Designing a minibinder against a bacterial mRNA interferase

A phenylalanine, set in a loop between an alanine and a proline, is the one aromatic residue at this site on a bacterial mRNA interferase. Much of the surrounding surface is made of arginines and lysines.

The target sequence is MLSHPPRQWHVYVVDLAPRVGTKPGKQRPCIAVQPSEFAEAGHPSTVILPLTSRVIPTDAFPLRVRIPAGVGGLKRESDALVDQILAWDNSLFREELGWLPEAVQDALRRAMIDFLDLGE

The starting design, a helical minibinder of 94 residues, is NEDSWETQMDKYDGYDLGEDNDLVKVGQAHIIRLKRTAKKIKESDGSDLEDLIAEYKDLMKKFKEILKYYAEEKAKVKGAEIFDKYDPELFGFL

Structure prediction before any mutation:
Amino acid sequence: MLSHPPRQWHVYVVDLAPRVGTKPGKQRPCIAVQPSEFAEAGHPSTVILPLTSRVIPTDAFPLRVRIPAGVGGLKRESDALVDQILAWDNSLFREELGWLPEAVQDALRRAMIDFLDLGE
Amino acid sequence: NEDSWETQMDKYDGYDLGEDNDLVKVGQAHIIRLKRTAKKIKESDGSDLEDLIAEYKDLMKKFKEILKYYAEEKAKVKGAEIFDKYDPELFGFL
Repeated sequence: MLSHPPRQWHVYVVDLAPRVGTKPGKQRPCIAVQPSEFAEAGHPSTVILPLTSRVIPTDAFPLRVRIPAGVGGLKRESDALVDQILAWDNSLFREELGWLPEAVQDALRRAMIDFLDLGE
Repeated sequence: NEDSWETQMDKYDGYDLGEDNDLVKVGQAHIIRLKRTAKKIKESDGSDLEDLIAEYKDLMKKFKEILKYYAEEKAKVKGAEIFDKYDPELFGFL
């Protein structure tokens, strides 16, 4: 359990498939893209992008944004999965790994705007 | 005896993503963006036309690189043949 609500542009280990009966759980690093003020005010869920270390070596914009190894507390080069955006319960955020630099935040903003057709 | 997130990520990334079709999704995304941009060019009142044309040209360049990548790469996947109908010299939505 986090000692604070999820914060925007931080990387978290999130339990996306909690253990149910004998089925194993699935934990995955995810980027919180929701403004921090909502969770701070008691909003119970946070919008996230899951990460994968199985990167695609070609330009995958807007479906993926490359996160370099060592950024955000990630040991391996990863892709943020913009097309798999989801909301998840704050109680299932297990660990904060780190913070994303502004250049990565901007790349994520551009990809989400493009993918969701939110630009002009 | 730990199910560390690194261990879980390694085990489930390939399984969860259906990896063979991710490169096809990227090609499809480029085609969708090309069609969208072409439509904006056709409907433009001129105020952003130069920027739209530049975007369209960049998308075409990247799509041609993706087609080349699919043709040459070890990551070539089932389903990429849907792009065989796109002749790089003749293809366009304008």

The binder's first helix lies against target K26, R28 and P29. Its second follows the target loop that runs through R54 to the phenylalanine, F61, and its third meets that loop near P57 and D59. Each mutant is built on the best design so far, called the template, and compared with it. All structures and binding effects here are computed, and only experiments could confirm them.

Following E19Y, in the binder's second helix, the complex is predicted to be more stable. The glutamate rests against target R54, and so does the tyrosine. A ring offers an arginine a broad, flat face, which may be worth more here than a negative charge that forms no salt bridge. This mutant becomes the template.

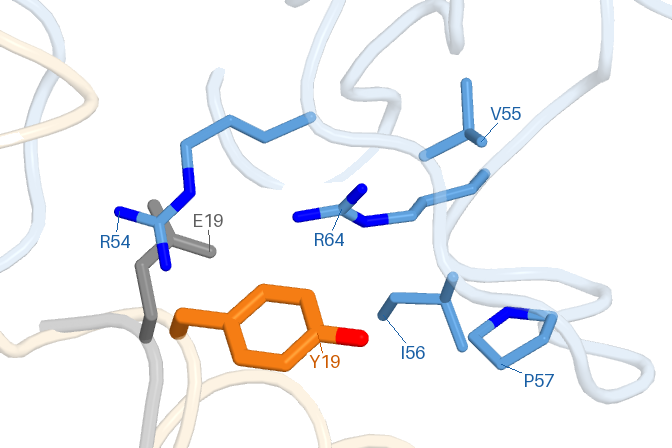
E19Y beside target R54, V55 and I56, with the old side chain gray, the new one orange and target residues blue. Only one of the repeated predictions is pictured each time, with dashes for its possible hydrogen bonds; the description keeps to bonds found in a majority of the models.

Computed against the template, I66H in the third helix is strongly positive for binding. The isoleucine only grazes target T58 and D59, whereas the histidine lies against T58 and hydrogen bonds to it. The gain could come from the new contact or from removing a branched, nonpolar side chain beside a polar loop, and this mutant alone cannot separate the two. The edit is kept.

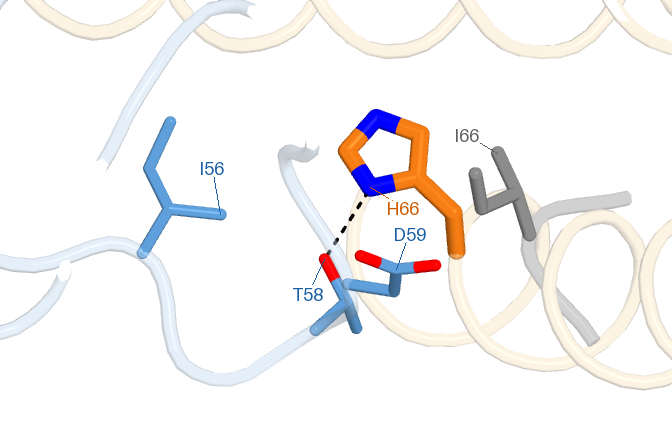
I66H beside target I56, T58 and D59.

According to the structural model, Y12E in the first helix leaves binding about the same. The tyrosine skims the target around K26, and the glutamate forms a salt bridge with that lysine. Binder Q8 meanwhile loses its hold on target Q27, which may offset the new ion pair. The template is unchanged.

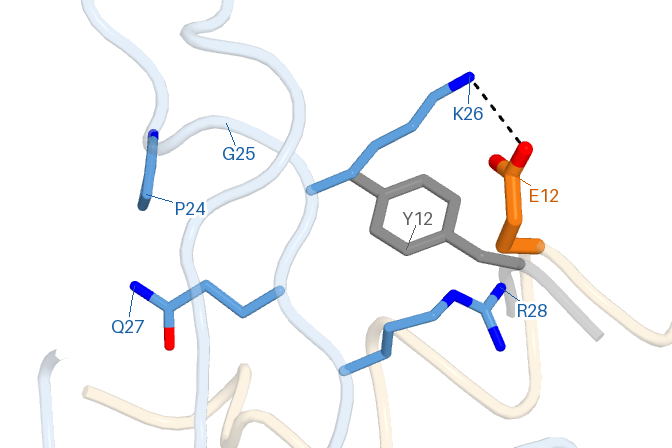
Y12E beside target K26, Q27 and R28.

The double mutant Y12E and Y15N, set against the template, is a stronger predicted binder. This time E12 leans on target K26 and pairs with R28. In the binder loop after the first helix, a tyrosine that hardly reaches target R54 gives way to an asparagine with a backbone hydrogen bond to it, and binder D13 and D16 also gain bonds to R54. Since Y12E alone is neutral, Y15N probably makes the difference, by itself or together with E12. Both edits enter the template.

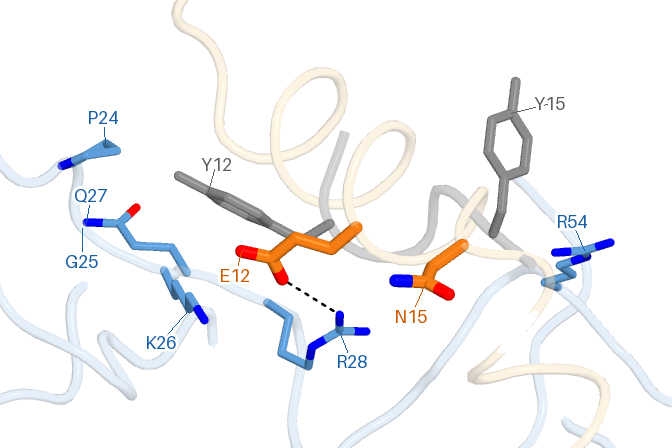
Y12E and Y15N with target K26, R28 and R54.

Following W5Y, in the first helix, the modelled complex is about equally stable. The tryptophan covers a nonpolar patch of target V13, P29 and L97. Tyrosine covers the same patch and touches target Q27, with which binder Q8 regains contact. Either ring seems adequate, and the template keeps W5.

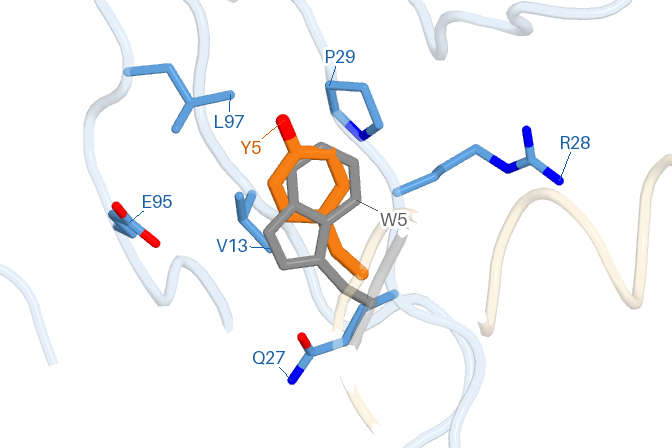
W5Y against target V13, Q27, P29 and L97.

For D20L, in the second helix, the computed outcome is positive for binding. Neither side chain makes lasting contact with the target. Binder Q8 recovers its hydrogen bond to the backbone of target Q27, but that also happens with W5Y to no benefit, so the contacts do not explain the gain. Leucine may favor the helix or ease repulsion in an acidic stretch of the binder. The edit is carried forward.

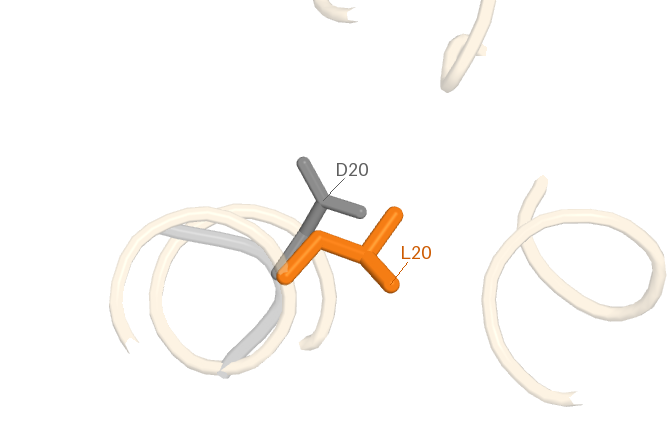
D20L, with no target residue near enough to be drawn.

According to the model, H66S has little effect on binding. Serine gives up the histidine's hydrogen bond to target T58 and only brushes that residue. This suggests that the large gain from I66H owes more to losing isoleucine than to forming the bond. The template retains H66.

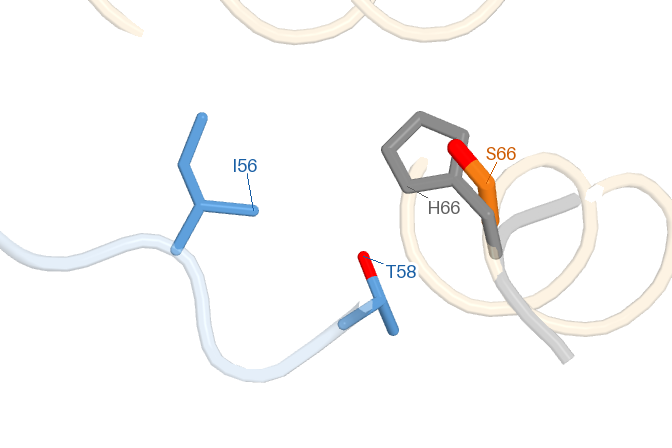
H66S beside target I56 and T58.

The T7K mutant is predicted to bind about as well as the template. This first-helix position has no stable target contact with either side chain. A salt bridge appears between binder E2 and target K75 without evident benefit, and the edit is not kept.

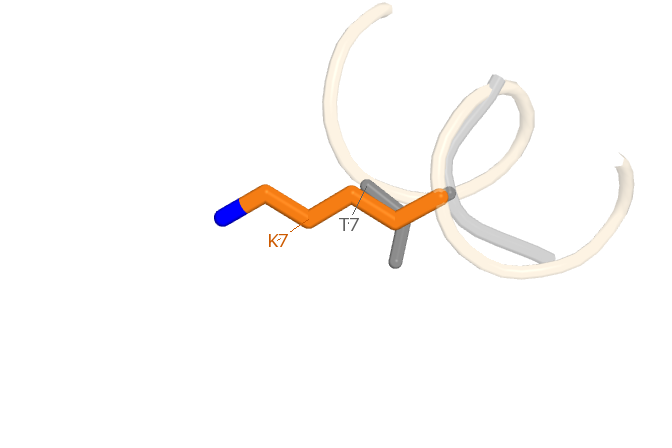
T7K, with no target residue close enough to show.

Following D10E in the first helix and E65I in the third, the predicted stability of the complex is much the same. Glutamate preserves the aspartate's salt bridge to target R76, and binder position 65 stays at the fringe of target T58. Both positions go on doing what they did, and the template stands.

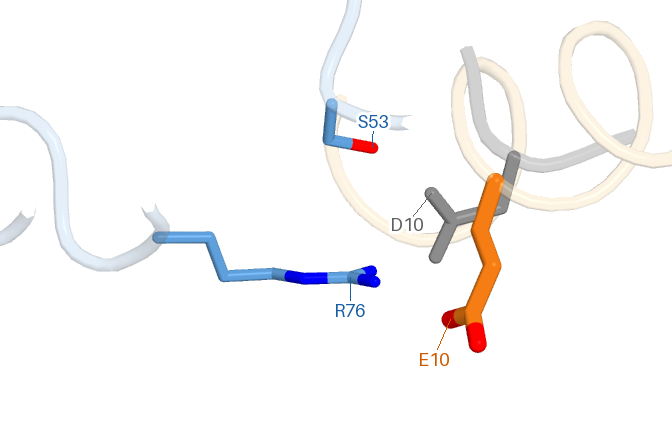
D10E beside target S53 and R76.

Computed against the template, V26W in the second helix is strongly negative for binding. The valine sits against target A60. Tryptophan touches both D59 and A60 and hydrogen bonds to their backbone, but binder H30 and R33 lose their bonds to target D59. The likely reading is that a bulky ring disturbs the fit between helix and loop, costing more than its own contacts return. V26 stays.

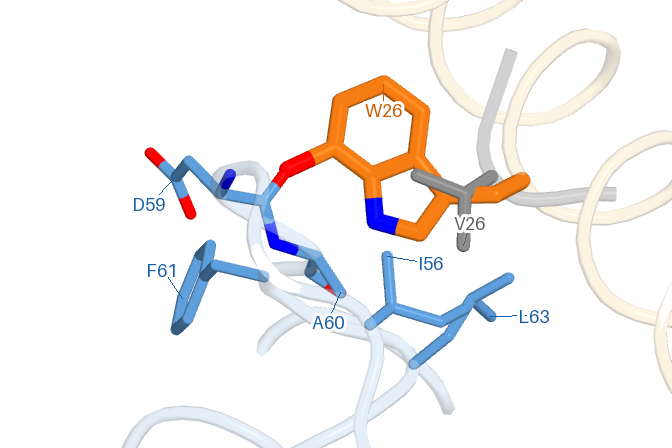
V26W against target D59, A60 and F61.

In the structural model, D22Q leaves binding essentially unaffected. The salt bridge from this second-helix position to target R64 becomes a hydrogen bond, so a neutral polar partner appears sufficient for that arginine. The template keeps D22.

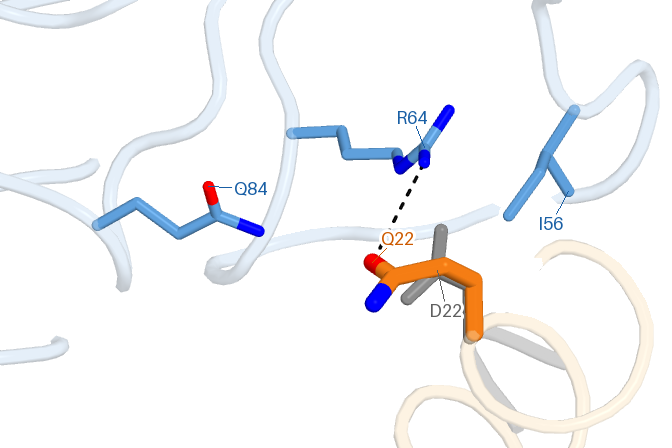
D22Q beside target I56, R64 and Q84.

The Q8I mutant, set against the template, is a roughly equivalent predicted binder. Glutamine lies along target Q27 and bonds to its backbone, while isoleucine rests on target K26 instead. Binder E12 gains a salt bridge to K26 and binder W5 loses touch with Q27. The exchanges seem to balance, and the edit is not adopted.

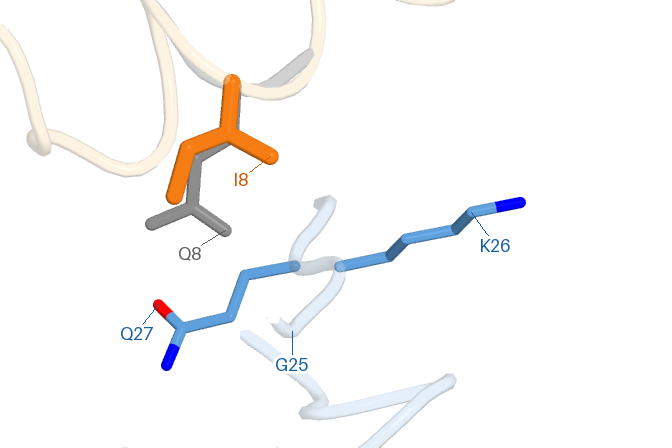
Q8I beside target G25, K26 and Q27.

Following E12Q and H66Y together, the computed complex is about as stable as before. Q12 replaces the salt bridge to target R28 with a hydrogen bond, touches K26 and bonds to the backbone of Q27. Y66 loses the hydrogen bond to target T58 and scarcely meets it. The edits may each be neutral or may cancel, and neither is kept.

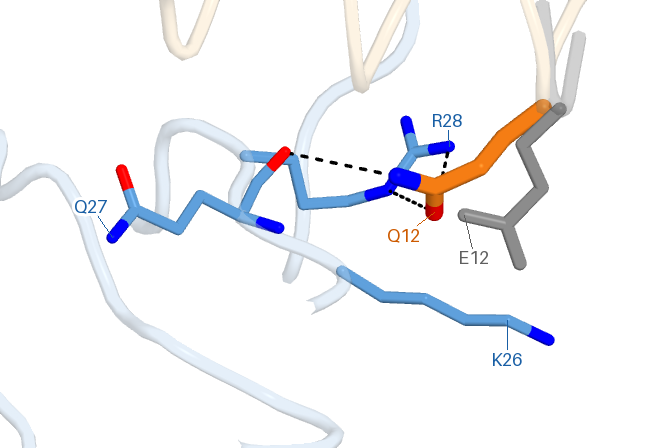
E12Q beside target K26, Q27 and R28.

For D22N combined with V26R, the computed outcome is strongly negative for binding. N22 loses the salt bridge to target R64. R26 reaches past target A60 to F61 and L63 and bonds to the loop backbone, while binder H30 loses its packing on target D59 and binder R33 its salt bridge there. The resemblance to V26W points to bulk at position 26, although D22N is not tested alone and may share the cost. Both edits are dropped.

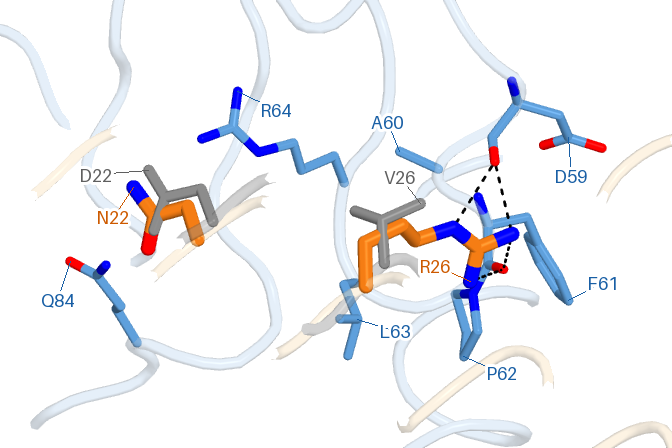
V26R and D22N with target D59, A60, F61, L63 and R64.

According to the model, W5Y with H30Y leaves binding about where it is. Y5 covers the same target patch as the tryptophan. In the second helix, Y30 keeps the histidine's hydrogen bond to the backbone of target D59 but no longer packs there, and binder R33 loses its salt bridge to D59. Similar losses accompany both position 26 mutants, so they probably cannot account for those large drops by themselves. The template is unchanged.

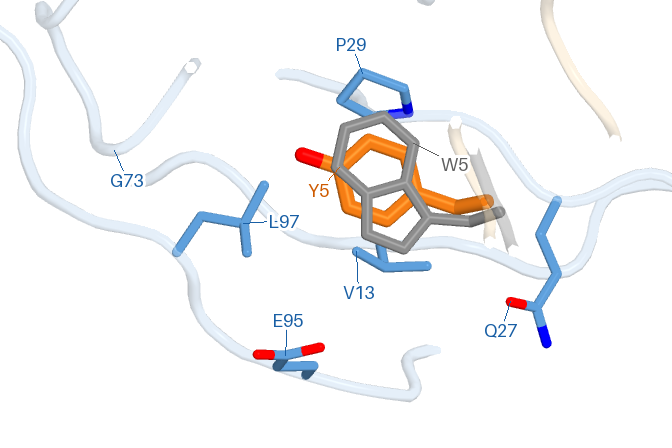
W5Y over target V13, Q27, P29 and L97.

The K25N mutant is expected to bind on a par with the template. The lysine, in the second helix, forms a salt bridge with target D83, whereas the shorter asparagine only just reaches D83 and L63. The ion pair seems to contribute little, perhaps because water competes for both charges. K25 is retained.

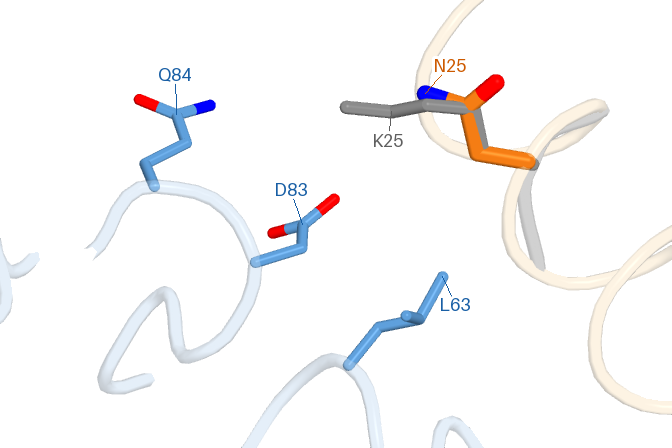
K25N beside target L63, D83 and Q84.

Following K25L, the modelled complex is again about equally stable. Leucine also gives up the salt bridge to target D83, and it makes only glancing contact with the nonpolar target L63. Charged, polar and nonpolar side chains thus fare alike here, and the template stays as it is.

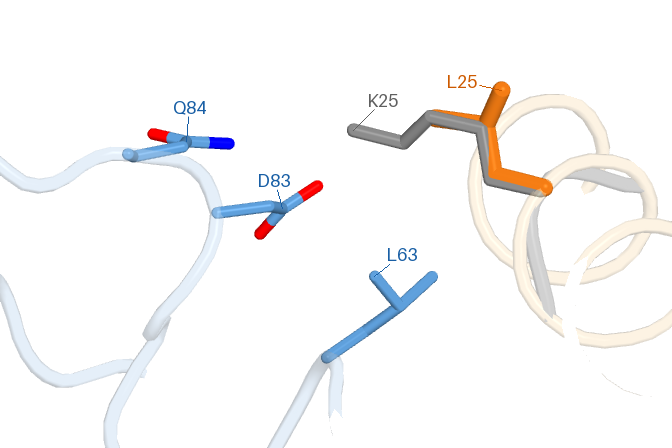
K25L beside target L63, D83 and Q84.

Computed against the template, H66F is flat for binding. Phenylalanine cannot make the histidine's hydrogen bond and has little contact with target T58. As with serine and tyrosine, the bond appears dispensable. The edit is not carried forward.

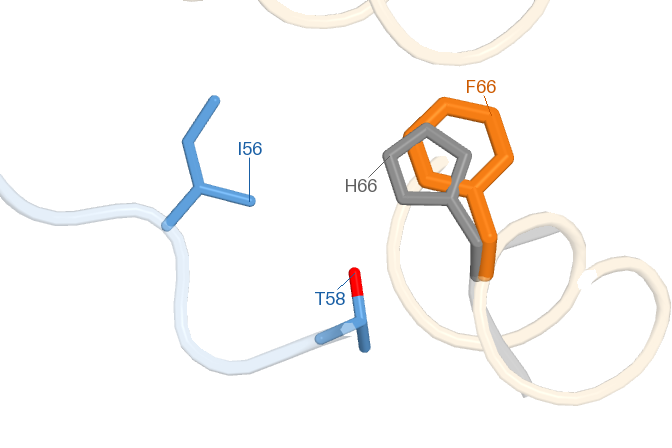
H66F beside target I56 and T58.

According to the structural model, W5Y alone, now on the template containing L20, makes no appreciable difference to binding. Both rings cover target V13, Q27, P29 and L97. Binder E6 gains a salt bridge to target K75 while binder N15 loses its backbone bond to target R54, so that particular bond does not seem essential. W5 remains.

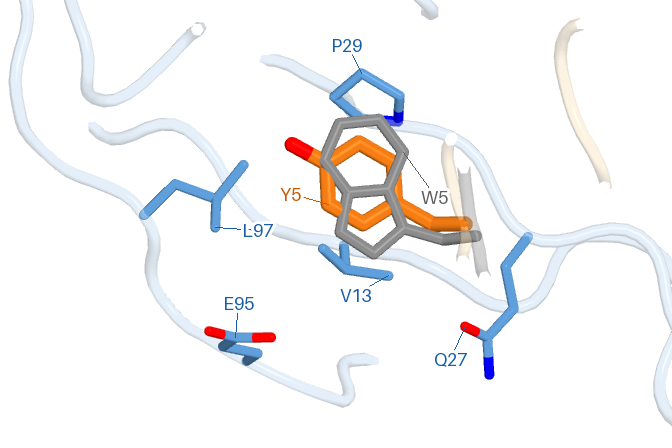
W5Y with target V13, Q27, P29 and L97.

The best design overall carries Y12E, Y15N, E19Y, D20L and I66H. It is predicted to bind far better than the starting design, and its interface is modelled with confidence.

Its sequence is NEDSWETQMDKEDGNDLGYLNDLVKVGQAHIIRLKRTAKKIKESDGSDLEDLIAEYKDLMKKFKEHLKYYAEEKAKVKGAEIFDKYDPELFGFL

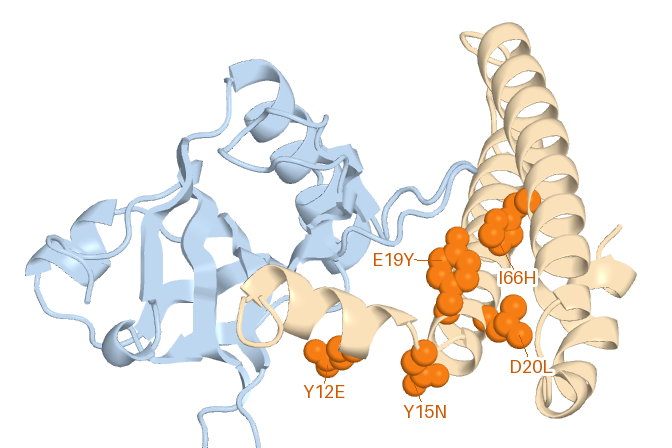
The whole final complex, with the target pale blue, the binder pale orange and side chains that differ from the start as orange spheres.

The predictions favor a binder that fits closely along the target loop from R54 to L63. At binder position 19 they prefer tyrosine to glutamate, and in the final model its ring lies on target R54 and I56 with a hydrogen bond to the backbone of V55. They also favor asparagine at binder position 15, tested alongside E12, with binder D13 and D16 engaging target R28 and R54. Opposite target A60, position 26 is best left small and nonpolar, as valine is. Away from the contact surface, position 20 does better with leucine than with aspartate.

Other binder positions allow more choice. Tryptophan or tyrosine at position 5 covers the patch of target V13, P29 and L97. Position 66 accepts histidine, serine or an aromatic ring, position 22 can meet target R64 with aspartate or glutamine, and positions 8 and 25 tolerate quite different chemistry. What the predictions disfavor is isoleucine at 66 and a bulky side chain at 26, even one that brings new hydrogen bonds of its own.